# Fitting a minibinder to a YgdI/YgdR family lipoprotein

How can two helices cover a surface that mixes greasy side chains, acidic groups and exposed backbone? Burying the greasy parts is favorable, but polar groups stripped of water need new partners. This site on a YgdI/YgdR family lipoprotein from Periweissella poses that problem for a 76-residue minibinder.

Target: MLKKLLLIPLAATSGLLLAGCGSSTLDGSYKGHLNLIGTRSTETLEFNGHHVTALQNGAKTGETGTYVLNGKQVKLNIDNAHMTFNVTNHGNDLVVTDADGIKALAHGTPYLKIAGQ

Starting binder: SSPEEIEALGRRIVRVFSRQIRRNRRRLRRFIEENPGQLGDPEVRREIRRRIRSIRRILRDLVIALVLLAIKALNQ

Here is the predicted structure of the unmutated complex.
């Protein structure tokens, strides 16, 4: 009983310190409707911990990538393709600011957080 | 789409992709300059190959964008 109580406070303290000093993360899924020179598609970005996965029309389009959230800017890297977003609307919108390749033409396109988790 | 919209989109395509190609060539050059005499290092070679693949992907996307523009122009 006494040893368990001592371990619990120590573990909680260590966990709190790590959580307070860790990188910021996004959670959930954001859906964008892309129109790239008349070609329309829907892309969903699923954020889980420090990882992001892209799905197009419900199917995974690449490997799970990584991202960095710094203030109101998100920079992601999926399969060596980079995208940058501004976080707006109280965290519910990711607005494209730059991207590698053809998706750079999607500047200003919002990816909207999917309701209901 | 009007002819004016097609022309503006073409100029934007050229501008966007030219910027990306120049940026990535400059980043590759800087990486090589910052790692002098290290072309035998497997990690340096892998990074150079990664950056070359990124440039090739940008060029592929430019061709795709120009083809899509041509299709849009034909369909008005």
């Amino acid at each position: 009983m006494l040893k368990k109580l001592l371990l619990i406070p120590l573990a909680a303290t260590s966990g709190l310190l790590l959580a307070g000093c860790g990188s910021s993360t996004l959670d959930g899924s954001y859906k964008g409707h892309l129109n790239l020179i008349g070609t329309r598609s829907t892309e969903t970005l699923e954020f889980n911990g420090h990882h992001v996965t892209a799905l197009q029309n419900g199917a995974k389009t690449g490997e799970t990538g990584t991202y960095v959230l710094n203030g109101k800017q998100v920079k992601l890297n999926i399969d060596n393709a980079h995208m940058t977003f501004n976080v707006t609307n109280h965290g519910n919108d990711l607005v494209v600011t730059d991207a590698d390749g053809i998706k750079a033409l999607a500047h200003g396109t919002p990816y909207l957080k999917i309701a209901g988790q | 789409s009007s002819p004016e919209e097609i022309e503006a989109l073409g100029r934007r395509i050229v501008r966007v992709f030219s910027r990306q190609i120049r940026r990535n060539r400059r980043r590759l050059r800087r990486f090589i300059e910052e790692n002098p005499g290290q072309l035998g290092d497997p990690e340096v070679r892998r990074e150079i190959r990664r950056r070359i693949r990124s440039i090739r992907r940008i060029l592929r996307d430019l061709v795709i964008a120009l083809v899509l523009l041509a299709i849009k122009a034909l369909n008005q």

Every structure and outcome here is computed, and none is confirmed by experiment. Each mutant is built from, and compared with, the incumbent, the best design so far. All mutations are in the binder.

## 1. R12K, I13A, A65I

What happens with R12K and I13A in helix 1 and A65I in helix 2?

Computed binding drops sharply, and no reliable pose emerges. Originally, binder Arg12 and Ile13 rest against target Leu105, and binder Ala65 against target Ile102. Shrinking one hydrophobic side chain while enlarging another may leave both a gap and a clash. The starting design stays.

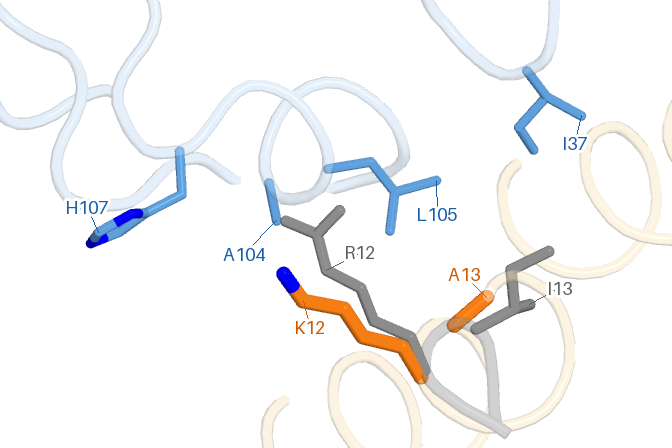
R12K and I13A overlaid on the earlier pose, with old side chains gray, new ones orange, and target Ile37, Ala104, Leu105 and His107 blue. The close-ups each come from a single predicted structure, whose polar contacts are dashed; the discussion ignores those that don't recur across predictions.

## 2. R12F, R23Y

How does helix 1 take two aromatic replacements, R12F and R23Y?

The modelled interaction gets weaker, and both are discarded. Binder Phe12 touches target Leu105 as arginine does, but Tyr23 gives up the salt bridge to target Asp98 and finds no lasting partner. That lost charge pair is the likelier cause.

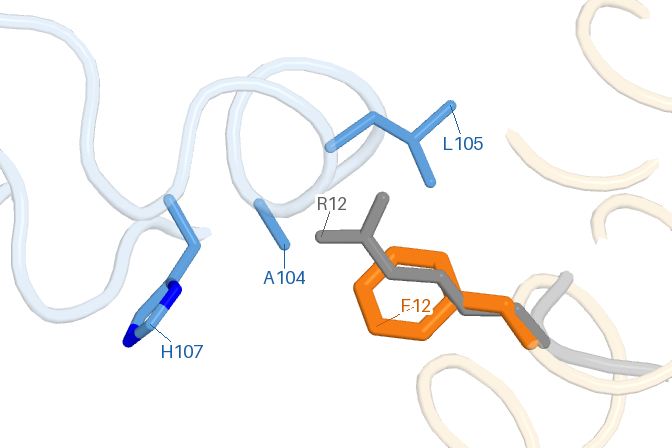
R12F beside target Ala104, Leu105 and His107.

## 3. Q20N, R50I, L68I, L69K

What follows from Q20N in helix 1 with R50I, L68I and L69K in helix 2?

Predicted binding is about level, so the incumbent stands. The binder's shorter Asn20 keeps a hydrogen bond to the target backbone at Ala99 but loses the one at Gly101. Ile50 and Ile68 preserve contact with target Asn80 and Ile37, while Lys69 has no steady partner. New hydrogen bonds from binder Arg23 and Asn24 may offset the losses.

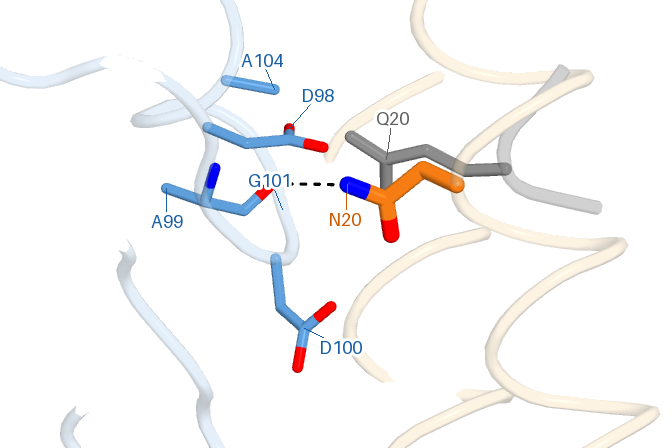
Q20N beside target Ala99, Asp100 and Gly101.

## 4. V16L, Q20K

What do V16L and Q20K do in the middle of helix 1?

They are expected to enhance affinity, and this mutant becomes the incumbent. Binder Leu16 settles against the target's helical Ala104 and Leu105, which valine only grazes. Lys20 keeps the backbone bond to target Ala99 and trades the Gly101 bond for a salt bridge with Asp98. Longer hydrophobic reach, charge pairing or both could be responsible.

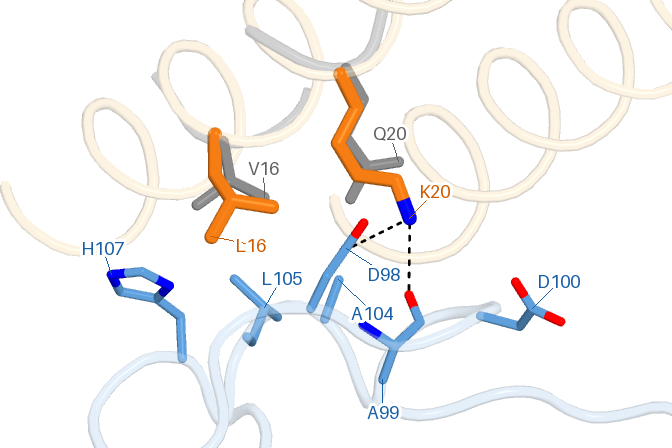
Q20K and V16L near target Asp98, Ala99, Ala104 and Leu105, with the old binder overlaid on the new pose.

## 5. K20I, A65I

What if each helix receives an isoleucine, through K20I and A65I?

The mutant comes out behind in the prediction. Binder Ile20 touches target Asp100 but cannot make lysine's salt bridge or hydrogen bond. Ile65 reaches target Ile37, Ile102 and Leu105, yet the pose shifts and binder Arg12 loses its bonds to the target backbone. The added packing apparently fails to repay these losses.

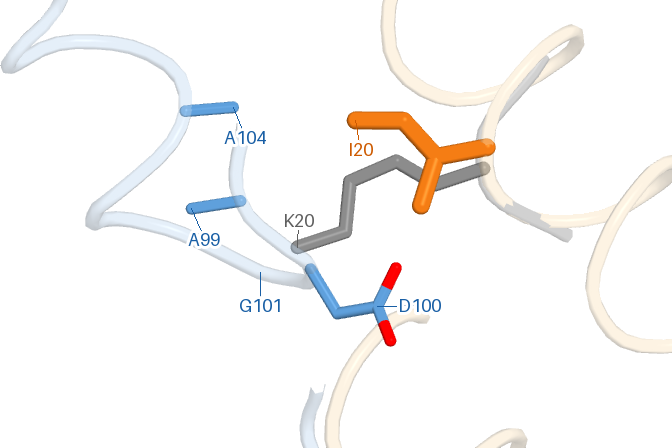
K20I near target Ala99, Asp100 and Gly101, with the old binder overlaid on the new pose.

## 6. L16E, F17Y, D61E, K72R

How does the design respond to L16E, F17Y, D61E and K72R?

The modelled interaction gets much weaker, leaving no trustworthy pose. In the incumbent, binder Leu16 and Phe17 cover target Ala104 and Leu105, where a carboxylate or hydroxyl is probably costly to bury. Binder Asp61 and Lys72 also touch the target, at Gly101 and Ile37, so their replacements may share the blame.

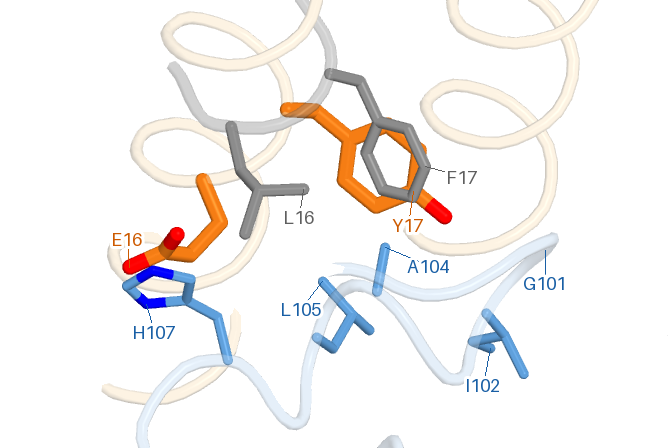
F17Y and L16E beside target Ile102, Ala104 and Leu105.

## 7. N24H, R50S

Do N24H in helix 1 and R50S in helix 2 alter the prediction?

Computed binding hardly moves, and neither is kept. Neither position holds a lasting target contact before or after, which fits the flat result.

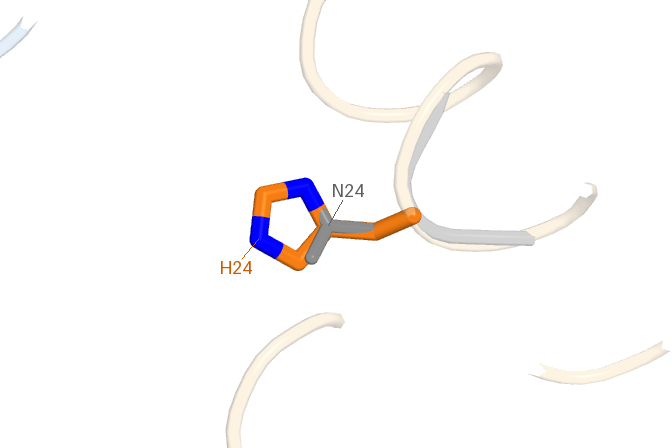
N24H with the old binder overlaid on the new pose and no target residue close enough to draw.

## 8. N24H, R25K

What about pairing N24H with its neighbor R25K?

The prediction is again essentially unchanged, and the incumbent remains. R25K conserves the positive charge, and neither the old nor the new side chains engage the target steadily.

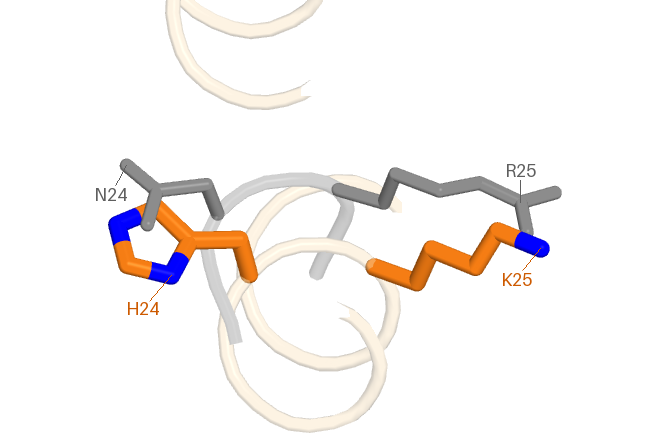
N24H and R25K, with no target residue close enough to draw.

## 9. R12Y, N24H, K72Y

What results when N24H joins R12Y and, near the end of helix 2, K72Y?

Computed binding goes up, and all three carry forward. Binder Tyr12 lies against target Leu105, replacing arginine's backbone bonds to Leu105 and His107. Tyr72 extends lysine's contact with the target loop from Ile37 to Gly38. Broad rings plausibly suit these nonpolar patches. Since His24 has no steady partner, the tyrosines are the likelier contributors, though neither is tested alone.

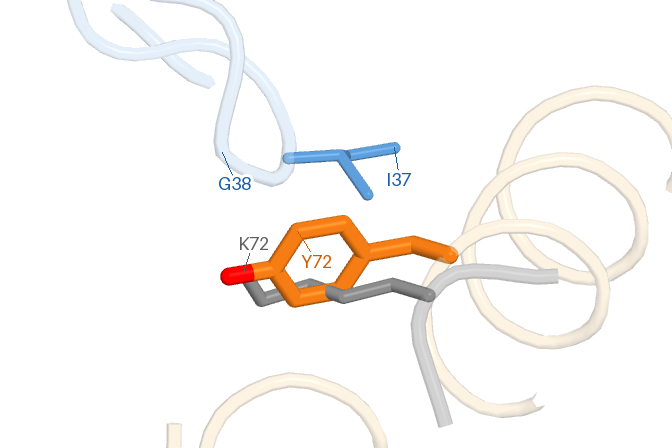
K72Y beside target Ile37 and Gly38.

## 10. L9F, Y12P, I13V

How do L9F, Y12P and I13V play out early in helix 1?

They are predicted to diminish binding greatly. Binder Phe9 retains leucine's contact with target Ile37, but Val13 loses its hold there and Pro12 lets go of target Leu105. Proline also lacks the amide hydrogen that a helix uses, so it may distort this segment.

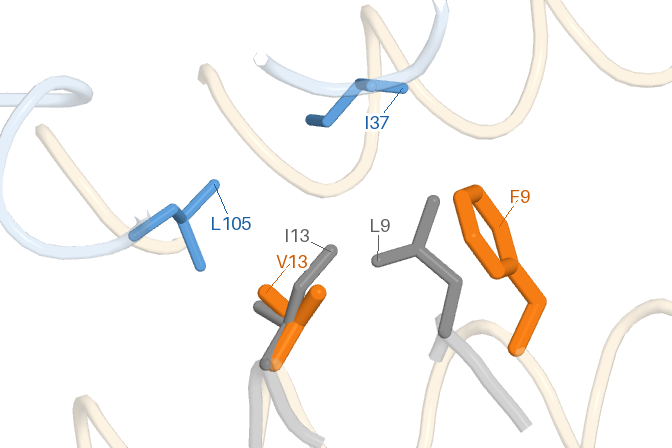
I13V and L9F beside target Ile37 and Leu105.

## 11. R11E, K20Q, R46A, R50S

What comes of removing positive charge through R11E, K20Q, R46A and R50S?

The modelled interaction gets stronger, giving a new incumbent. The pose shifts, and binder Gln20 surrenders the salt bridge to target Asp98 but bonds to the backbone of both Ala99 and Gly101. Binder Ser50 hydrogen-bonds to the target loop at Asp79 and Asn80, and binder Arg23 pairs with target Asp100, although some packing on Ile37 and Leu105 is lost. Binder positions 11 and 46 remain without steady contacts.

Ser50 finds no partner in mutant 7, so its role seems to depend on the pose.

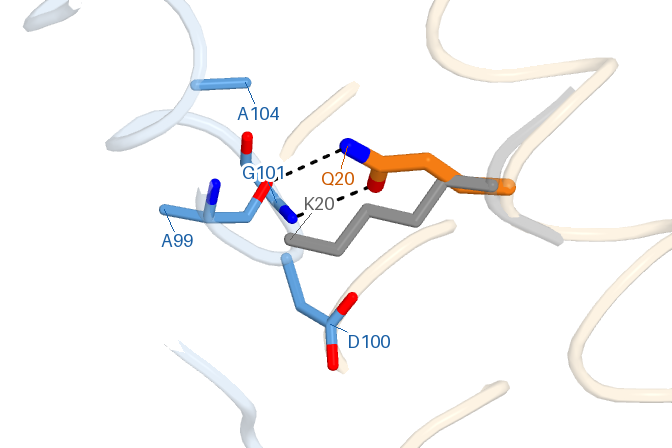
K20Q near target Ala99, Asp100 and Gly101, with the old binder overlaid on the new pose.

## 12. Q20A, R27K, L69F

Where do Q20A, R27K and L69F leave the design?

It comes out far behind in the prediction. Binder Ala20 cannot reproduce glutamine's bonds to the target backbone, probably the main cost. Phe69 also merely brushes target Ile37, where leucine packs, while binder position 27 stays marginal.

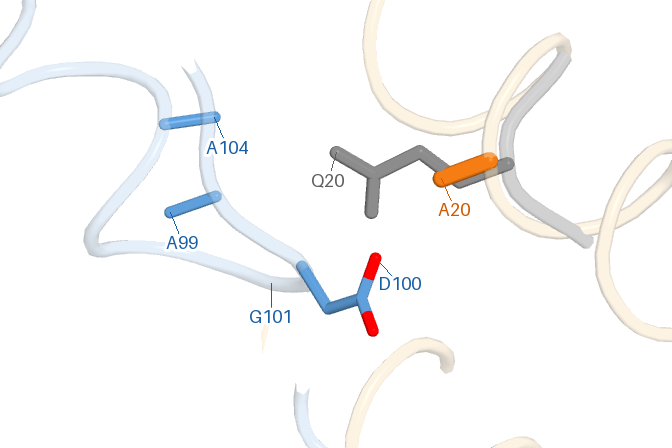
Q20A beside target Ala99, Asp100 and Gly101.

## 13. F17V, S50G, R51D, Y72R

What is the combined effect of F17V, S50G, R51D and Y72R?

They are expected to reduce affinity. In a shifted pose, binder Val17 loses phenylalanine's packing on target Gly101 and Ile102, and Gly50 loses serine's bonds to target Asp79 and Asn80. Either loss could matter. Binder positions 51 and 72 only skim the target before and after.

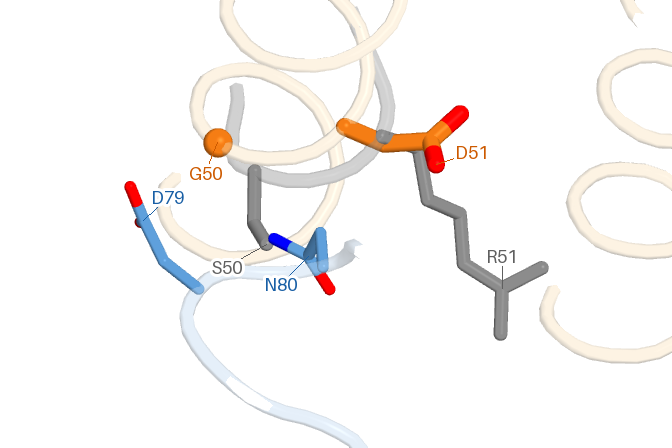
S50G and R51D beside target Asp79 and Asn80.

## 14. Q20Y, R57H

What happens when Q20Y and R57H put a ring on each helix?

Computed binding falls steeply, with no dependable pose. In the incumbent, binder Arg57 grips target Asp79 through a salt bridge and a backbone hydrogen bond. The shorter, mostly neutral histidine is unlikely to do both, and tyrosine may be too bulky where binder Gln20 meets the target backbone.

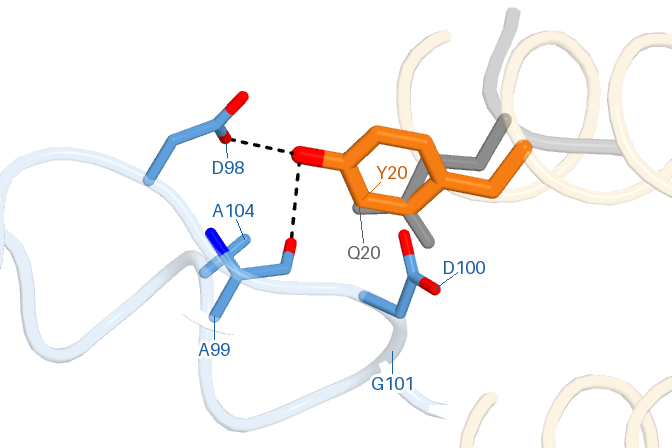
Q20Y beside target Asp98, Ala99, Asp100 and Gly101.

## 15. R27Q, I64V

How much do R27Q in helix 1 and I64V in helix 2 matter?

Predicted affinity stays about the same, as does the incumbent. Binder Gln27 drops arginine's glancing contact with target Asn80 and His82, and Val64 grazes target Ile102 as isoleucine does. Both positions appear peripheral.

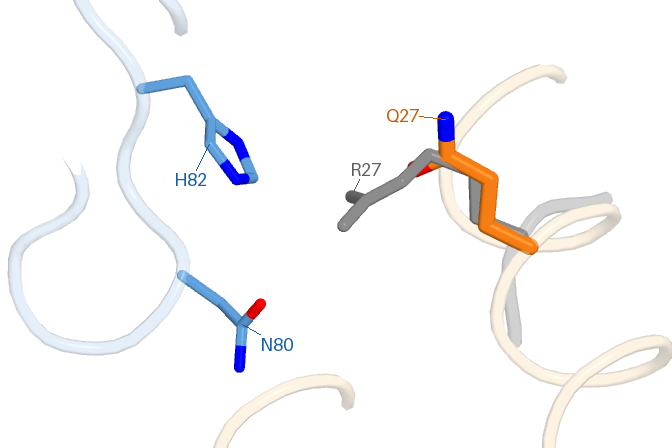
R27Q near target Asn80 and His82.

## 16. R25K, R27E, P36R, L74A

What do the helical mutations R25K, R27E and L74A do alongside P36R in the loop?

The mutant roughly ties in the prediction and is set aside. Of these binder positions, only 27 touches the target, faintly, and glutamate ends that contact. New contacts from binder Ser54 and Ile58 bring no evident net gain.

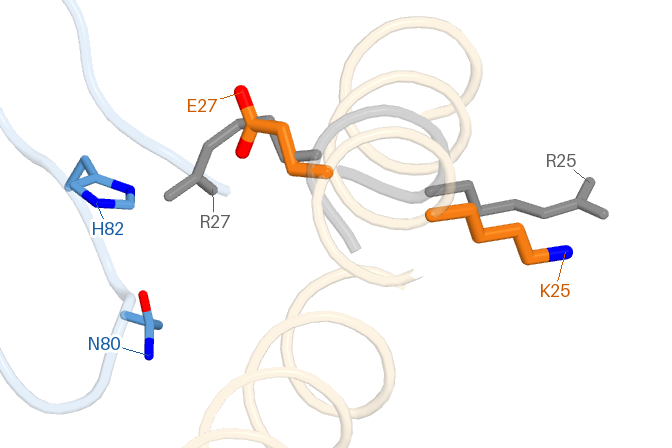
R27E and R25K with target Asn80 and His82.

## 17. L16F, F17Q, R57M

How does the combination of L16F, F17Q and R57M fare?

It is predicted to diminish binding severely, and no credible pose remains. Methionine cannot form binder Arg57's salt bridge with target Asp79. Glutamine removes the ring covering target Gly101 and Ile102, and phenylalanine may crowd target Ala104, where leucine fits. These possible costs cannot be separated.

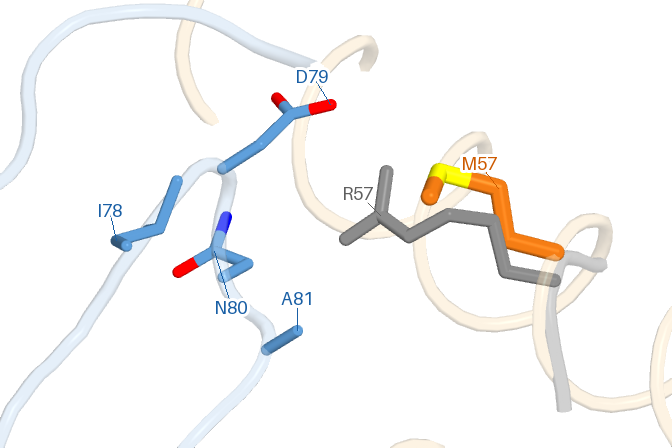
R57M beside target Ile78, Asp79, Asn80 and Ala81.

## What the target wants

Mutant 11 is the best design, far ahead of the start in computed binding and with a confidently modelled interface. It carries R11E, R12Y, V16L, N24H, R46A, R50S and K72Y, with position 20 back to glutamine.

Final binder: SSPEEIEALGEYIVRLFSRQIRRHRRRLRRFIEENPGQLGDPEVRAEIRSRIRSIRRILRDLVIALVLLAIYALNQ

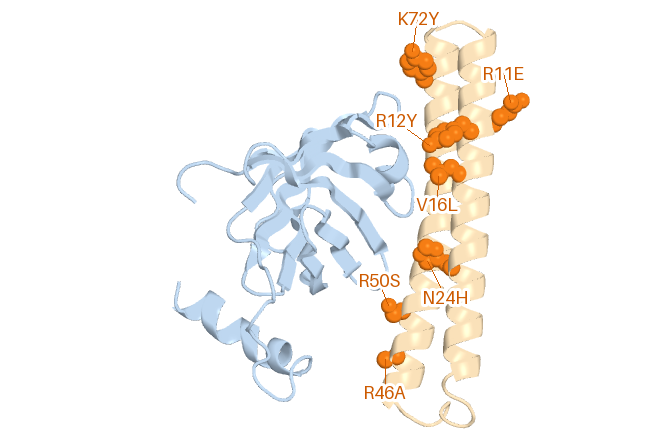
The final complex, with the target pale blue, the binder pale orange and side chains that differ from the start as orange spheres.

Because the mutations come in groups, preferences at single positions are inferences. The predictions favor hydrophobic cover for the target's Gly101 to Leu105 stretch, supplied by binder Tyr12, Ile13, Leu16, Phe17 and a small Ala65. Binder Leu68 and Leu69 cover target Ile37, which Tyr72 only brushes in the final pose.

They also favor a hydrogen-bond donor at binder position 20 for the target backbone around Ala99, with binder Asp61 bonding to the backbone of target Ile102. The acidic loops are matched by positive or polar partners: binder Arg23 and His24 at target Asp100, binder Arg53 and Arg57 at target Asp79, and binder Ser50 at target Asp79 and Asn80.

Binder positions 25, 27, 36, 64 and 74 tolerate the changes tried. The predictions disfavor combinations that put proline in helix 1, a charge at 16, isoleucine at 65, or alanine, isoleucine or tyrosine at 20, and those that shrink Ile13 or give up Phe17, Arg23 or Arg57.